Mutating a nanobody against a bacterial MerR-type protein

The target, a bacterial HTH merR-type domain-containing protein: MMADGTLITIREIVKRHNVTSFTVNHYTDIGLLNVVSKKKNVRLYDASEVKERLKRIVELKDQGYPLRLIRMELLKG

The starting nanobody (the binder), numbered sequentially along its chain: QVQLVETGGGLVQAGGSLRLSCAASGNISSIDAMGWFRQAPGKQRELVAAIFDDGEIHYADSVKGRFTISRDNTKGSVYLQMNSLKPEDTAVYYCAAVLRYSRDRARRYWGRGTQVTVSS

Co-folded model of the target and the binder:
Amino acid sequence: MMADGTLITIREIVKRHNVTSFTVNHYTDIGLLNVVSKKKNVRLYDASEVKERLKRIVELKDQGYPLRLIRMELLKG
Amino acid sequence: QVQLVETGGGLVQAGGSLRLSCAASGNISSIDAMGWFRQAPGKQRELVAAIFDDGEIHYADSVKGRFTISRDNTKGSVYLQMNSLKPEDTAVYYCAAVLRYSRDRARRYWGRGTQVTVSS
């Protein structure tokens, strides 16, 4: 099932991508992951956007980039 | 339109020191970050050290305590003092800079690299 337009929760991100909820919340706070909407105070994310962004973050981390430099690379401003 | 030129590479015995310099020239606007990367043959390029526009510094774990990055704010230059060199530090070292030209436009520039070879 393609995730285009599919909204997922932090719980689903943690399960699908083997990351912690702390990491997902931190990436959200610094703008690396985007909350698309909220339902009953639960943050919802676009599944395909999350997948692509987390892949890029891992690639840059493997090259030794600190998170601040990852932000500069991915947000361009 | 921006050029980065590295100097200071060479051959040195293990335990020795080298100092790399990187000069930025051309249409220099706001420099958000400068730093050094290295790439050994057959390996992925890796970050060695970065210095940000507010003076924050980051080092790779493998070089902490041995390498020091610094910047000359008046010249757009960045330096890497490399002490206690080891054979595993052998690599081509590249200077990199992230420059912001406008709110929506920033670019990363790379130098051509300088070879550092550490013999045992």
């Amino acid at each position: 099932m393609m995730a285009d337009g599919t909204l997922i929760t932090i719980r689903e991100i943690v399960k699908r991508h083997n990351v912690t909820s702390f990491t997902v919340n931190h990436y959200t706070d610094i703008g690396l992951l985007n909350v698309v909407s909220k339902k009953k105070n639960v943050r919802l994310y676009d599944a395909s956007e999350v997948k692509e962004r987390l892949k890029r973050i891992v690639e840059l981390k493997d090259q030794g980039y600190p998170l601040r430099l990852i932000r500069m690379e991915l947000l361009k401003g | 339109q921006v050029q980065l030129v590295e100097t200071g590479g060479g051959l040195v015995q293990a335990g020795g020191s080298l100092r790399l310099s990187c000069a930025a020239s051309g249409n220099i606007s706001s420099i958000d970050a400068m730093g050094w990367f290295r790439q050994a043959p057959g390996k992925q390029r890796e970050l060695v050290a970065a210095i940000f526009d507010d003076g924050e510094i980051h080092y790779a774990d493998s070089v902490k305590g041995r390498f020091t990055i610094s910047r000359d704010n008046t010249k757009g230059s960045v330096y890497l003092q490399m002490n206690s060199l080891k054979p595993e530090d052998t690599a081509v070292y590249y200077c990199a800079a992230v420059l912001r030209y406008s709110r929506d436009r920033a670019r990363r520039y790379w130098g051509r690299g300088t070879q550092v070879t550490v013999s045992s």

All structures and binding outcomes here came from prediction, and none was measured.

Step 1. The binder received p.Asp32Glu/p.His58Asp/p.Arg108Ile. Asp32 in CDR1 had rested on target Met72, His58 in CDR2 on target Pro66, and Arg108 in CDR3 had formed a salt bridge with target Glu73. The combination likely disfavored complex formation strongly, so the start remained the working design. No reliable pose emerged. Isoleucine cannot keep the salt bridge, although any of the mutations could have contributed.

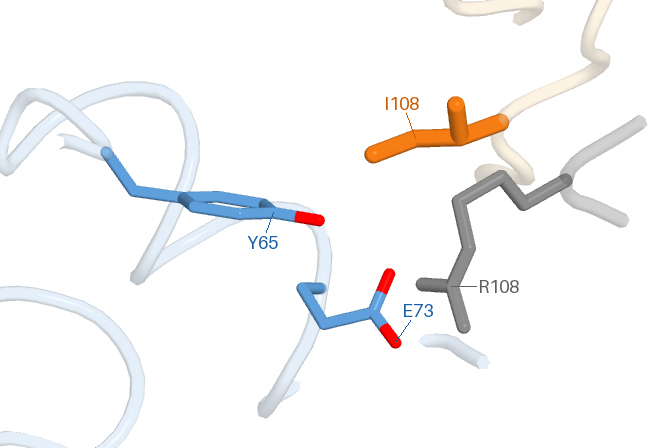
p.Arg108Ile near target Tyr65 and Glu73, with the old side chain gray, the new one orange and target residues blue. Dashes in these pictures mark polar contacts in a single prediction; the description keeps to bonds found in a majority of the models.

Step 2. Next came p.Asp32Asn/p.Phe52Leu/p.Asp54Val/p.Glu56Tyr. Besides Asp32's contact, Phe52 in CDR2 had covered target Arg68, Leu69 and Met72, while Asp54 and Glu56 paired with that arginine. Against the working design, the variant lost heavily on predicted affinity and was dropped. Its placement was uncertain, plausibly because an aromatic ring and the acidic partners disappeared together.

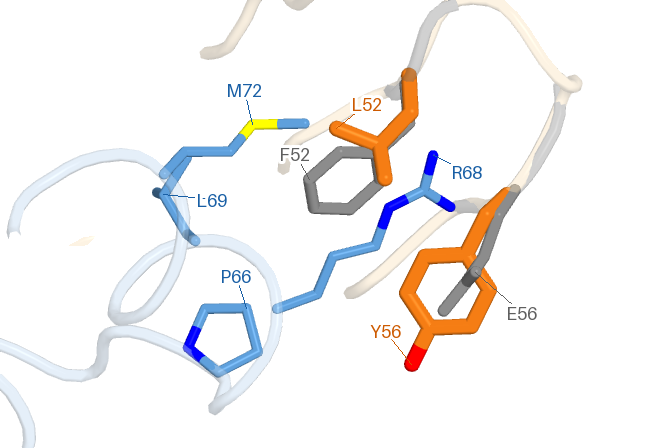
p.Phe52Leu/p.Glu56Tyr on the earlier pose, beside target Pro66, Arg68, Leu69 and Met72.

Step 3. Alone, p.Phe52His replaced the ring lying across target Arg68, Leu69 and Met72. Binding was expected to decrease sharply, and the working design stayed. The complex could not be modelled with confidence. Histidine, smaller and more polar, probably suited this largely greasy patch poorly.

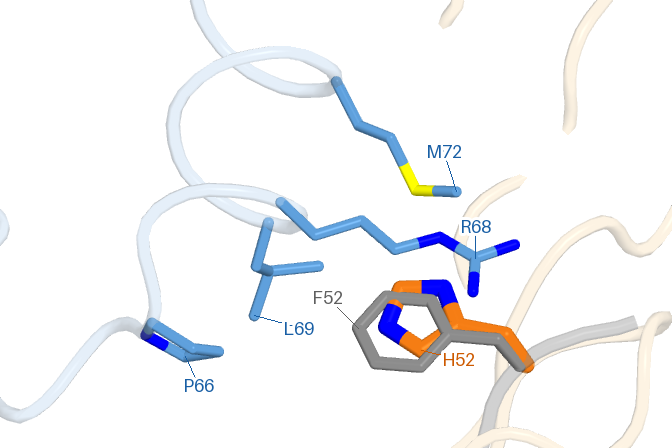
p.Phe52His on the earlier pose, facing target Pro66, Arg68, Leu69 and Met72.

Step 4. The single mutation p.Asp32Glu lengthened the acid touching target Met72. Judged against the working design, it conferred improved predicted binding and was carried forward. The pose shifted, and Glu32 held no consistent target contact, so its contacts did not explain the gain.

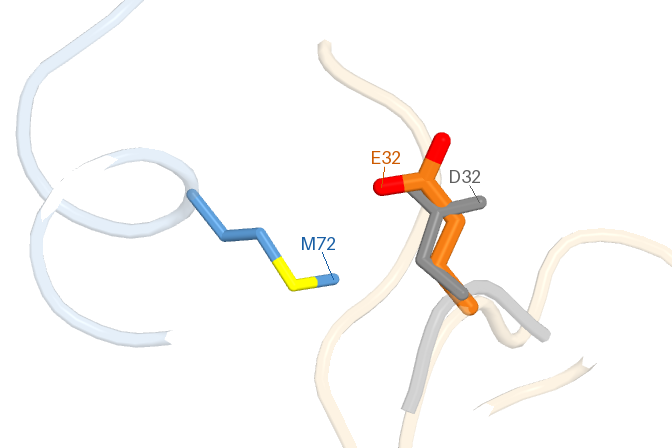
p.Asp32Glu beside target Met72.

Step 5. This step introduced p.Ser30Gly/p.Phe52Tyr/p.Val98Ile/p.Tyr101Leu. Phe52 had been touching target Arg68 and Leu69, and Val98 in CDR3 target Met72; Ser30 and Tyr101 had no regular partners. The modelled interaction gained strength, making this the working design. In a shifted pose, Tyr52 met target Arg68 and Met72, Ile98 met target Leu69 and Met72, and Gly30 and Leu101 stayed free. The binder's Arg100 reached target Leu75, while its Asp104 and Arg105 hydrogen-bonded to the backbone of target Lys76 and Gly77, respectively. Fuller CDR3 engagement may have helped, but no mutation could be credited alone.

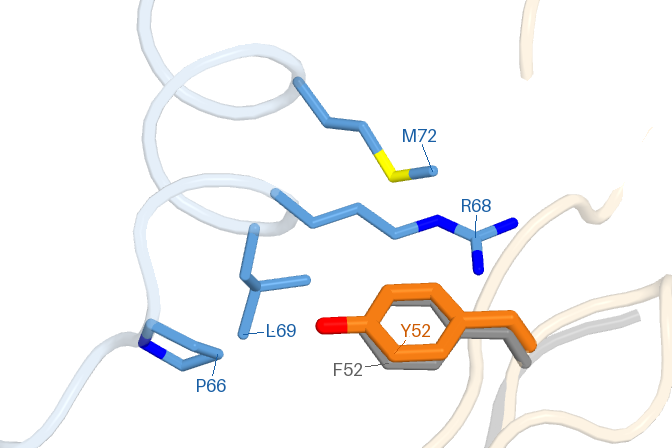
p.Phe52Tyr against target Pro66, Arg68, Leu69 and Met72.

Step 6. The next variant carried p.Ala33Ser/p.Tyr52Lys/p.Glu56Met/p.Arg105Gly. Ala33 had grazed target Leu69 and Met72, Tyr52 and Glu56 had engaged target Arg68, and Arg105 had held target Lys76 and Gly77. These mutations severely compromised predicted affinity and were discarded. No dependable pose was found. Adding a positive charge near target Arg68 while removing a negative one may have caused repulsion.

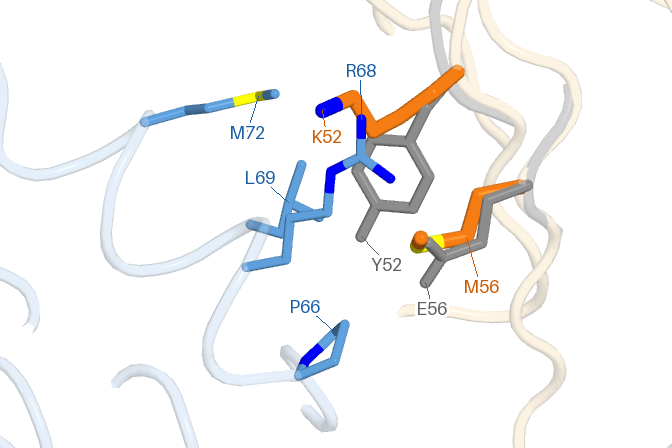
p.Tyr52Lys/p.Glu56Met on the earlier pose, near target Pro66, Arg68, Leu69 and Met72.

Step 7. In CDR3, p.Arg103Ser shortened a residue that had only brushed target Leu75. It likely disfavored complex formation strongly and was not kept. The binder's position became uncertain, which so marginal a contact did not explain.

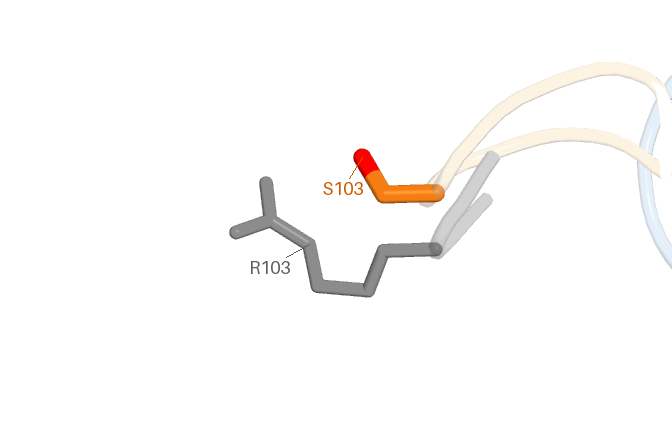
p.Arg103Ser on the earlier pose, with no target residue close enough to draw.

Step 8. Here the mutations were p.Tyr52Gln/p.Ala106Val/p.Arg108Tyr. Tyr52 had lain on target Arg68 and Met72, Ala106 had touched target Leu75 and bonded backbone to backbone with target Lys76, and Arg108 had paired with target Glu73. The variant lost badly on computed affinity, leaving the working design unchanged. No convincing arrangement appeared, perhaps because both the ring at 52 and the salt bridge were gone.

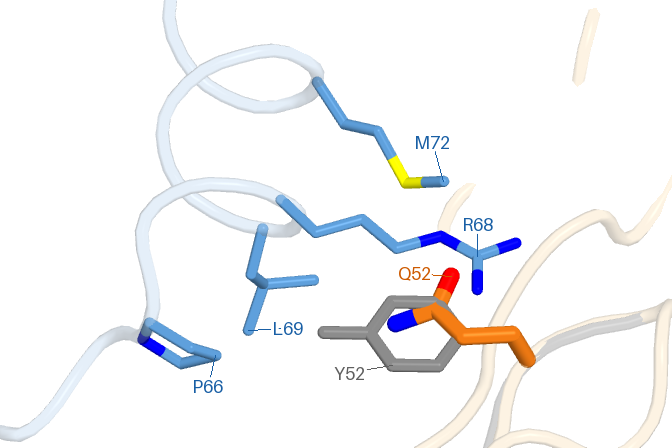
p.Tyr52Gln on the earlier pose, near target Pro66, Arg68, Leu69 and Met72.

Step 9. By itself, p.Arg108Ile removed the charge that had paired with target Glu73 but also sat near the like-charged target Arg56. Binding was expected to fall steeply, and Arg108 stayed. The model gave no trustworthy pose, suggesting that the salt bridge outweighed any repulsion.

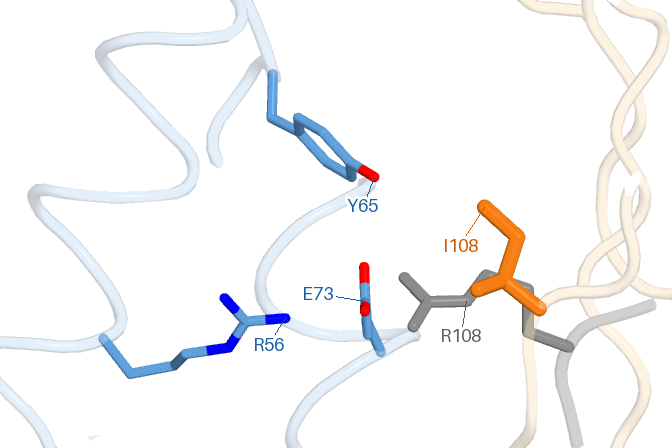
p.Arg108Ile among target Arg56, Tyr65 and Glu73.

Step 10. With p.His58Tyr, a larger ring replaced the one resting on target Pro66. This conferred greatly diminished predicted binding, so His58 remained. The pose was unresolved. Tyrosine often stacks well on proline, but this spot may have needed histidine's particular size and polarity.

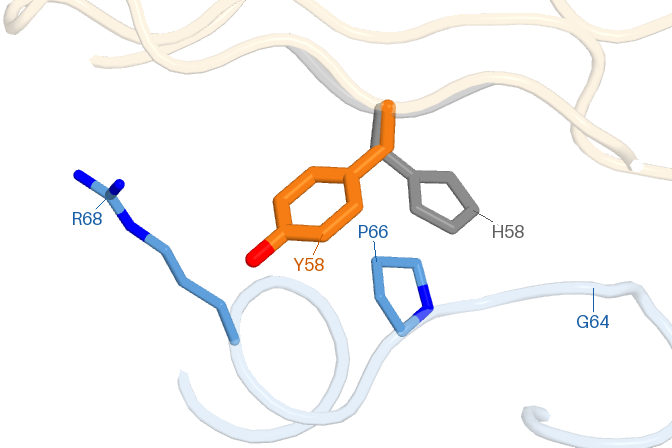
p.His58Tyr on the earlier pose, beside target Gly64, Pro66 and Arg68.

Step 11. The binder next took p.Glu32Asp/p.Tyr52Phe/p.Ile57Thr/p.Ile98Val. Glu32 had skimmed target Met72, Tyr52 had touched target Arg68 and Met72, and Ile98 target Leu69 and Met72; Ile57 had no lasting contact. The modelled interaction lost much of its strength, and the variant was set aside. In a different pose, Asp32 formed a salt bridge with target Arg71, Phe52 met target Arg68 and Leu69, and Val98 met target Met72 and Leu75. The new charge pair apparently could not compensate for undoing earlier mutations.

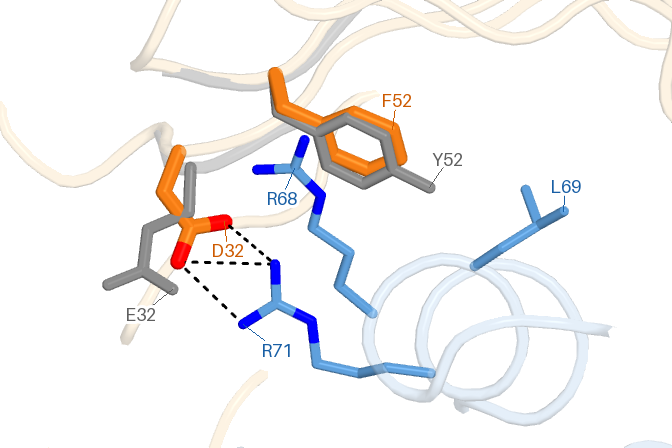
p.Tyr52Phe/p.Glu32Asp near target Arg68, Leu69 and Arg71, with the old binder laid onto the new pose.

Step 12. Within CDR2, p.Tyr52Leu/p.Asp54Ser/p.His58Pro altered the ring on target Arg68 and Met72, an acid paired with that arginine, and the contact with target Pro66. Predicted affinity was severely compromised, and nothing was retained. No clear binding mode remained. Lost contacts, or proline distorting the backbone, could have been responsible.

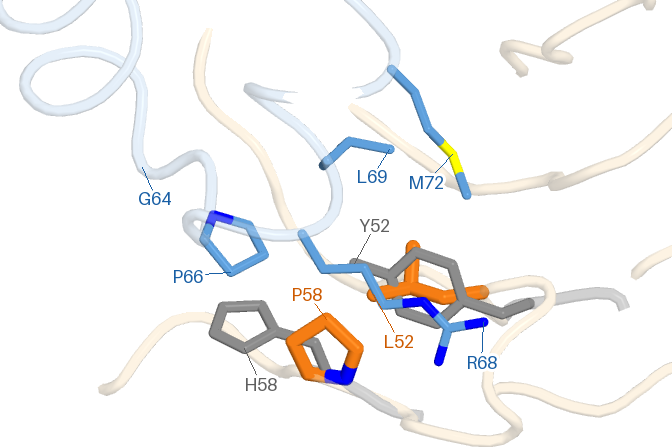
p.Tyr52Leu/p.His58Pro on the earlier pose, facing target Gly64, Pro66, Arg68, Leu69 and Met72.

Step 13. The lone mutation p.Asp54His replaced a salt-bridge partner of target Arg68. It likely disfavored complex formation to a large degree and was rejected. The binder could not be placed reliably, consistent with histidine lacking aspartate's compact negative charge.

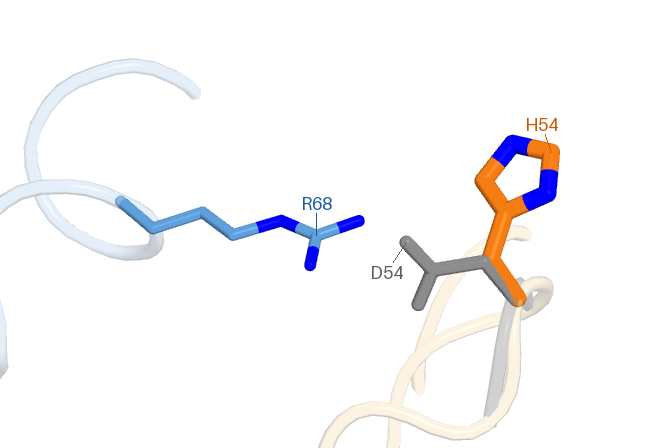
p.Asp54His on the earlier pose, beside target Arg68.

Step 14. At the same site, p.Asp54Glu kept the charge facing target Arg68 but lengthened the side chain. The variant lost by a wide margin on predicted affinity, so Asp54 stayed. Again the pose was uncertain. Charge alone seemed insufficient; aspartate's reach, or its effect on the loop's turn, probably mattered too.

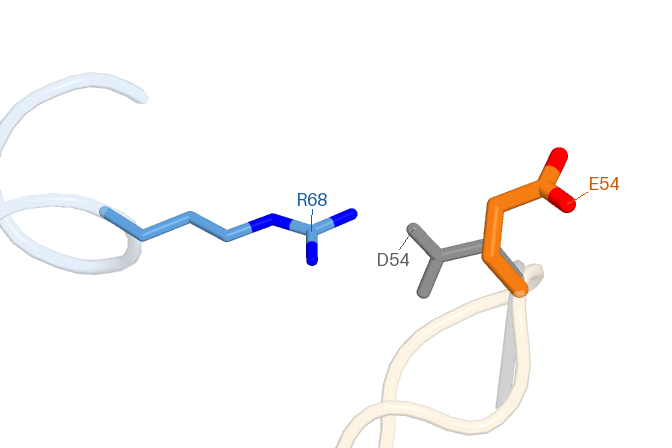
p.Asp54Glu on the earlier pose, beside target Arg68.

Step 15. This variant combined p.Tyr52Phe/p.Ile57Thr/p.Arg107Lys/p.Arg108Met. Tyr52 had touched target Arg68 and Met72, Ile57 had been free, Arg107 had grazed target Gly77, and Arg108 had paired with target Glu73. Binding was expected to decrease greatly, and the working design held. The binder docked differently: Phe52 kept tyrosine's partners, Thr57 and Lys107 had none consistently, and Met108 lay against target Met72, Leu75 and Lys76. That packing seemingly failed to replace the salt bridge, though the other mutations may have contributed.

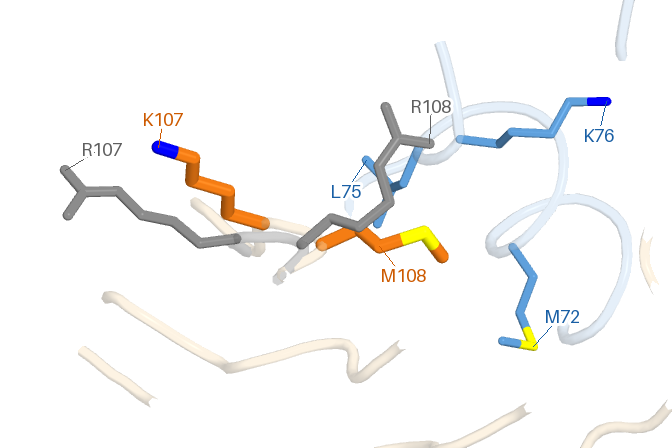
p.Arg108Met/p.Arg107Lys near target Met72, Leu75 and Lys76, with the old binder laid onto the new pose.

Step 16. The mutations were p.Asp53Ser/p.Ile98Phe/p.Arg103Ser. Asp53 had brushed target Arg68, Ile98 had rested on target Leu69 and Met72, and Arg103 had brushed target Leu75. Together they conferred improved predicted binding, giving a new working design. Phe98 kept isoleucine's partners and added target Tyr65, Ser53 was free, and Ser103 still grazed target Leu75. The binder's Tyr52 traded target Met72 for Leu69, and its Glu32 settled on target Met72. The larger ring at 98 plausibly filled the hydrophobic patch better, although it was never tested alone. That p.Arg103Ser had fared badly in step 7 suggested its effect depended on context.

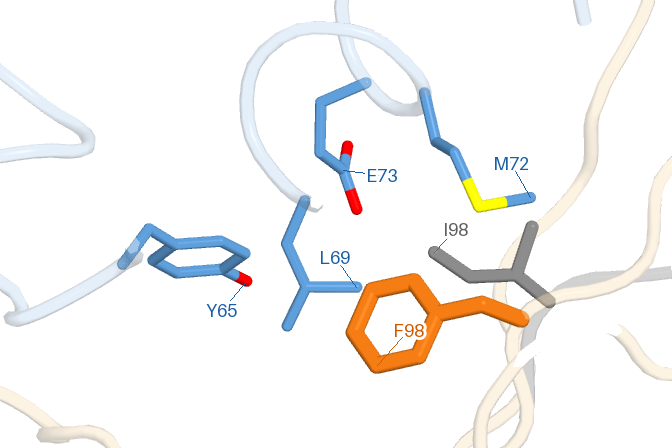
p.Ile98Phe among target Tyr65, Leu69, Met72 and Glu73.

Step 17. With p.Tyr52Phe, the ring on target Arg68 and Leu69 lost only its hydroxyl. The modelled interaction weakened greatly, and Tyr52 was kept. No credible pose resulted. The hydroxyl appeared important in this background, though the contacts did not show why.

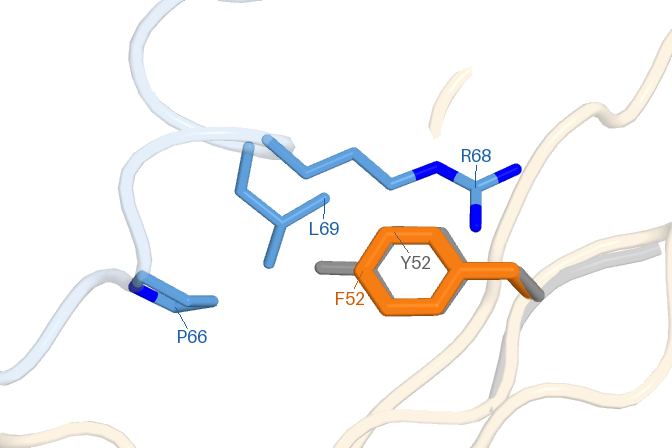
p.Tyr52Phe on the earlier pose, near target Pro66, Arg68 and Leu69.

The best design came from step 16 and carried p.Ser30Gly/p.Asp32Glu/p.Phe52Tyr/p.Asp53Ser/p.Val98Phe/p.Tyr101Leu/p.Arg103Ser. It was predicted to bind far better than the start, with a confidently modelled interface.

Its sequence: QVQLVETGGGLVQAGGSLRLSCAASGNISGIEAMGWFRQAPGKQRELVAAIYSDGEIHYADSVKGRFTISRDNTKGSVYLQMNSLKPEDTAVYYCAAFLRLSSDRARRYWGRGTQVTVSS

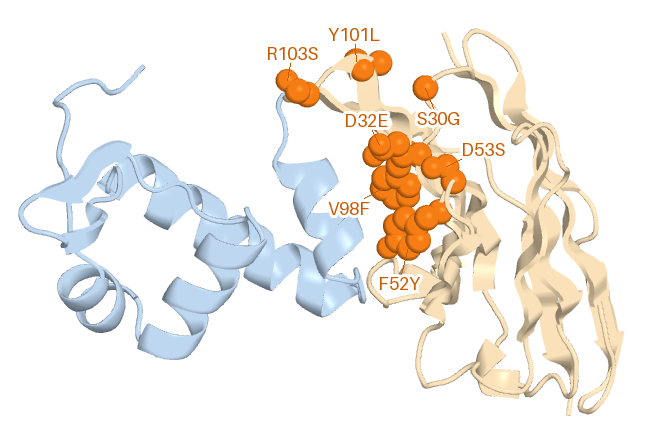
The final complex, with the target pale blue, the binder pale orange and side chains differing from the start as orange spheres.

The predictions favored a binder that covered the target's hydrophobic Tyr65, Leu69 and Met72 with aromatic rings, tyrosine at 52 and phenylalanine at 98, and matched the charges on either side. Binder Asp54 and Glu56 paired with target Arg68, and binder Arg108 with target Glu73. Histidine at 58 suited target Pro66, and glutamate was preferred to aspartate at 32. Binder residues 104 to 106 hydrogen-bonded to the backbone of the target's tail, while the unmutated framework residues Phe37, Gln44 and Leu47 held the target from Asp62 to Pro66. The predictions argued against hydrophobic replacements for Arg108, smaller or non-aromatic residues at 52, and tyrosine at 58. Even the conservative p.Asp54Glu and, in the final background, p.Tyr52Phe were strongly disfavored.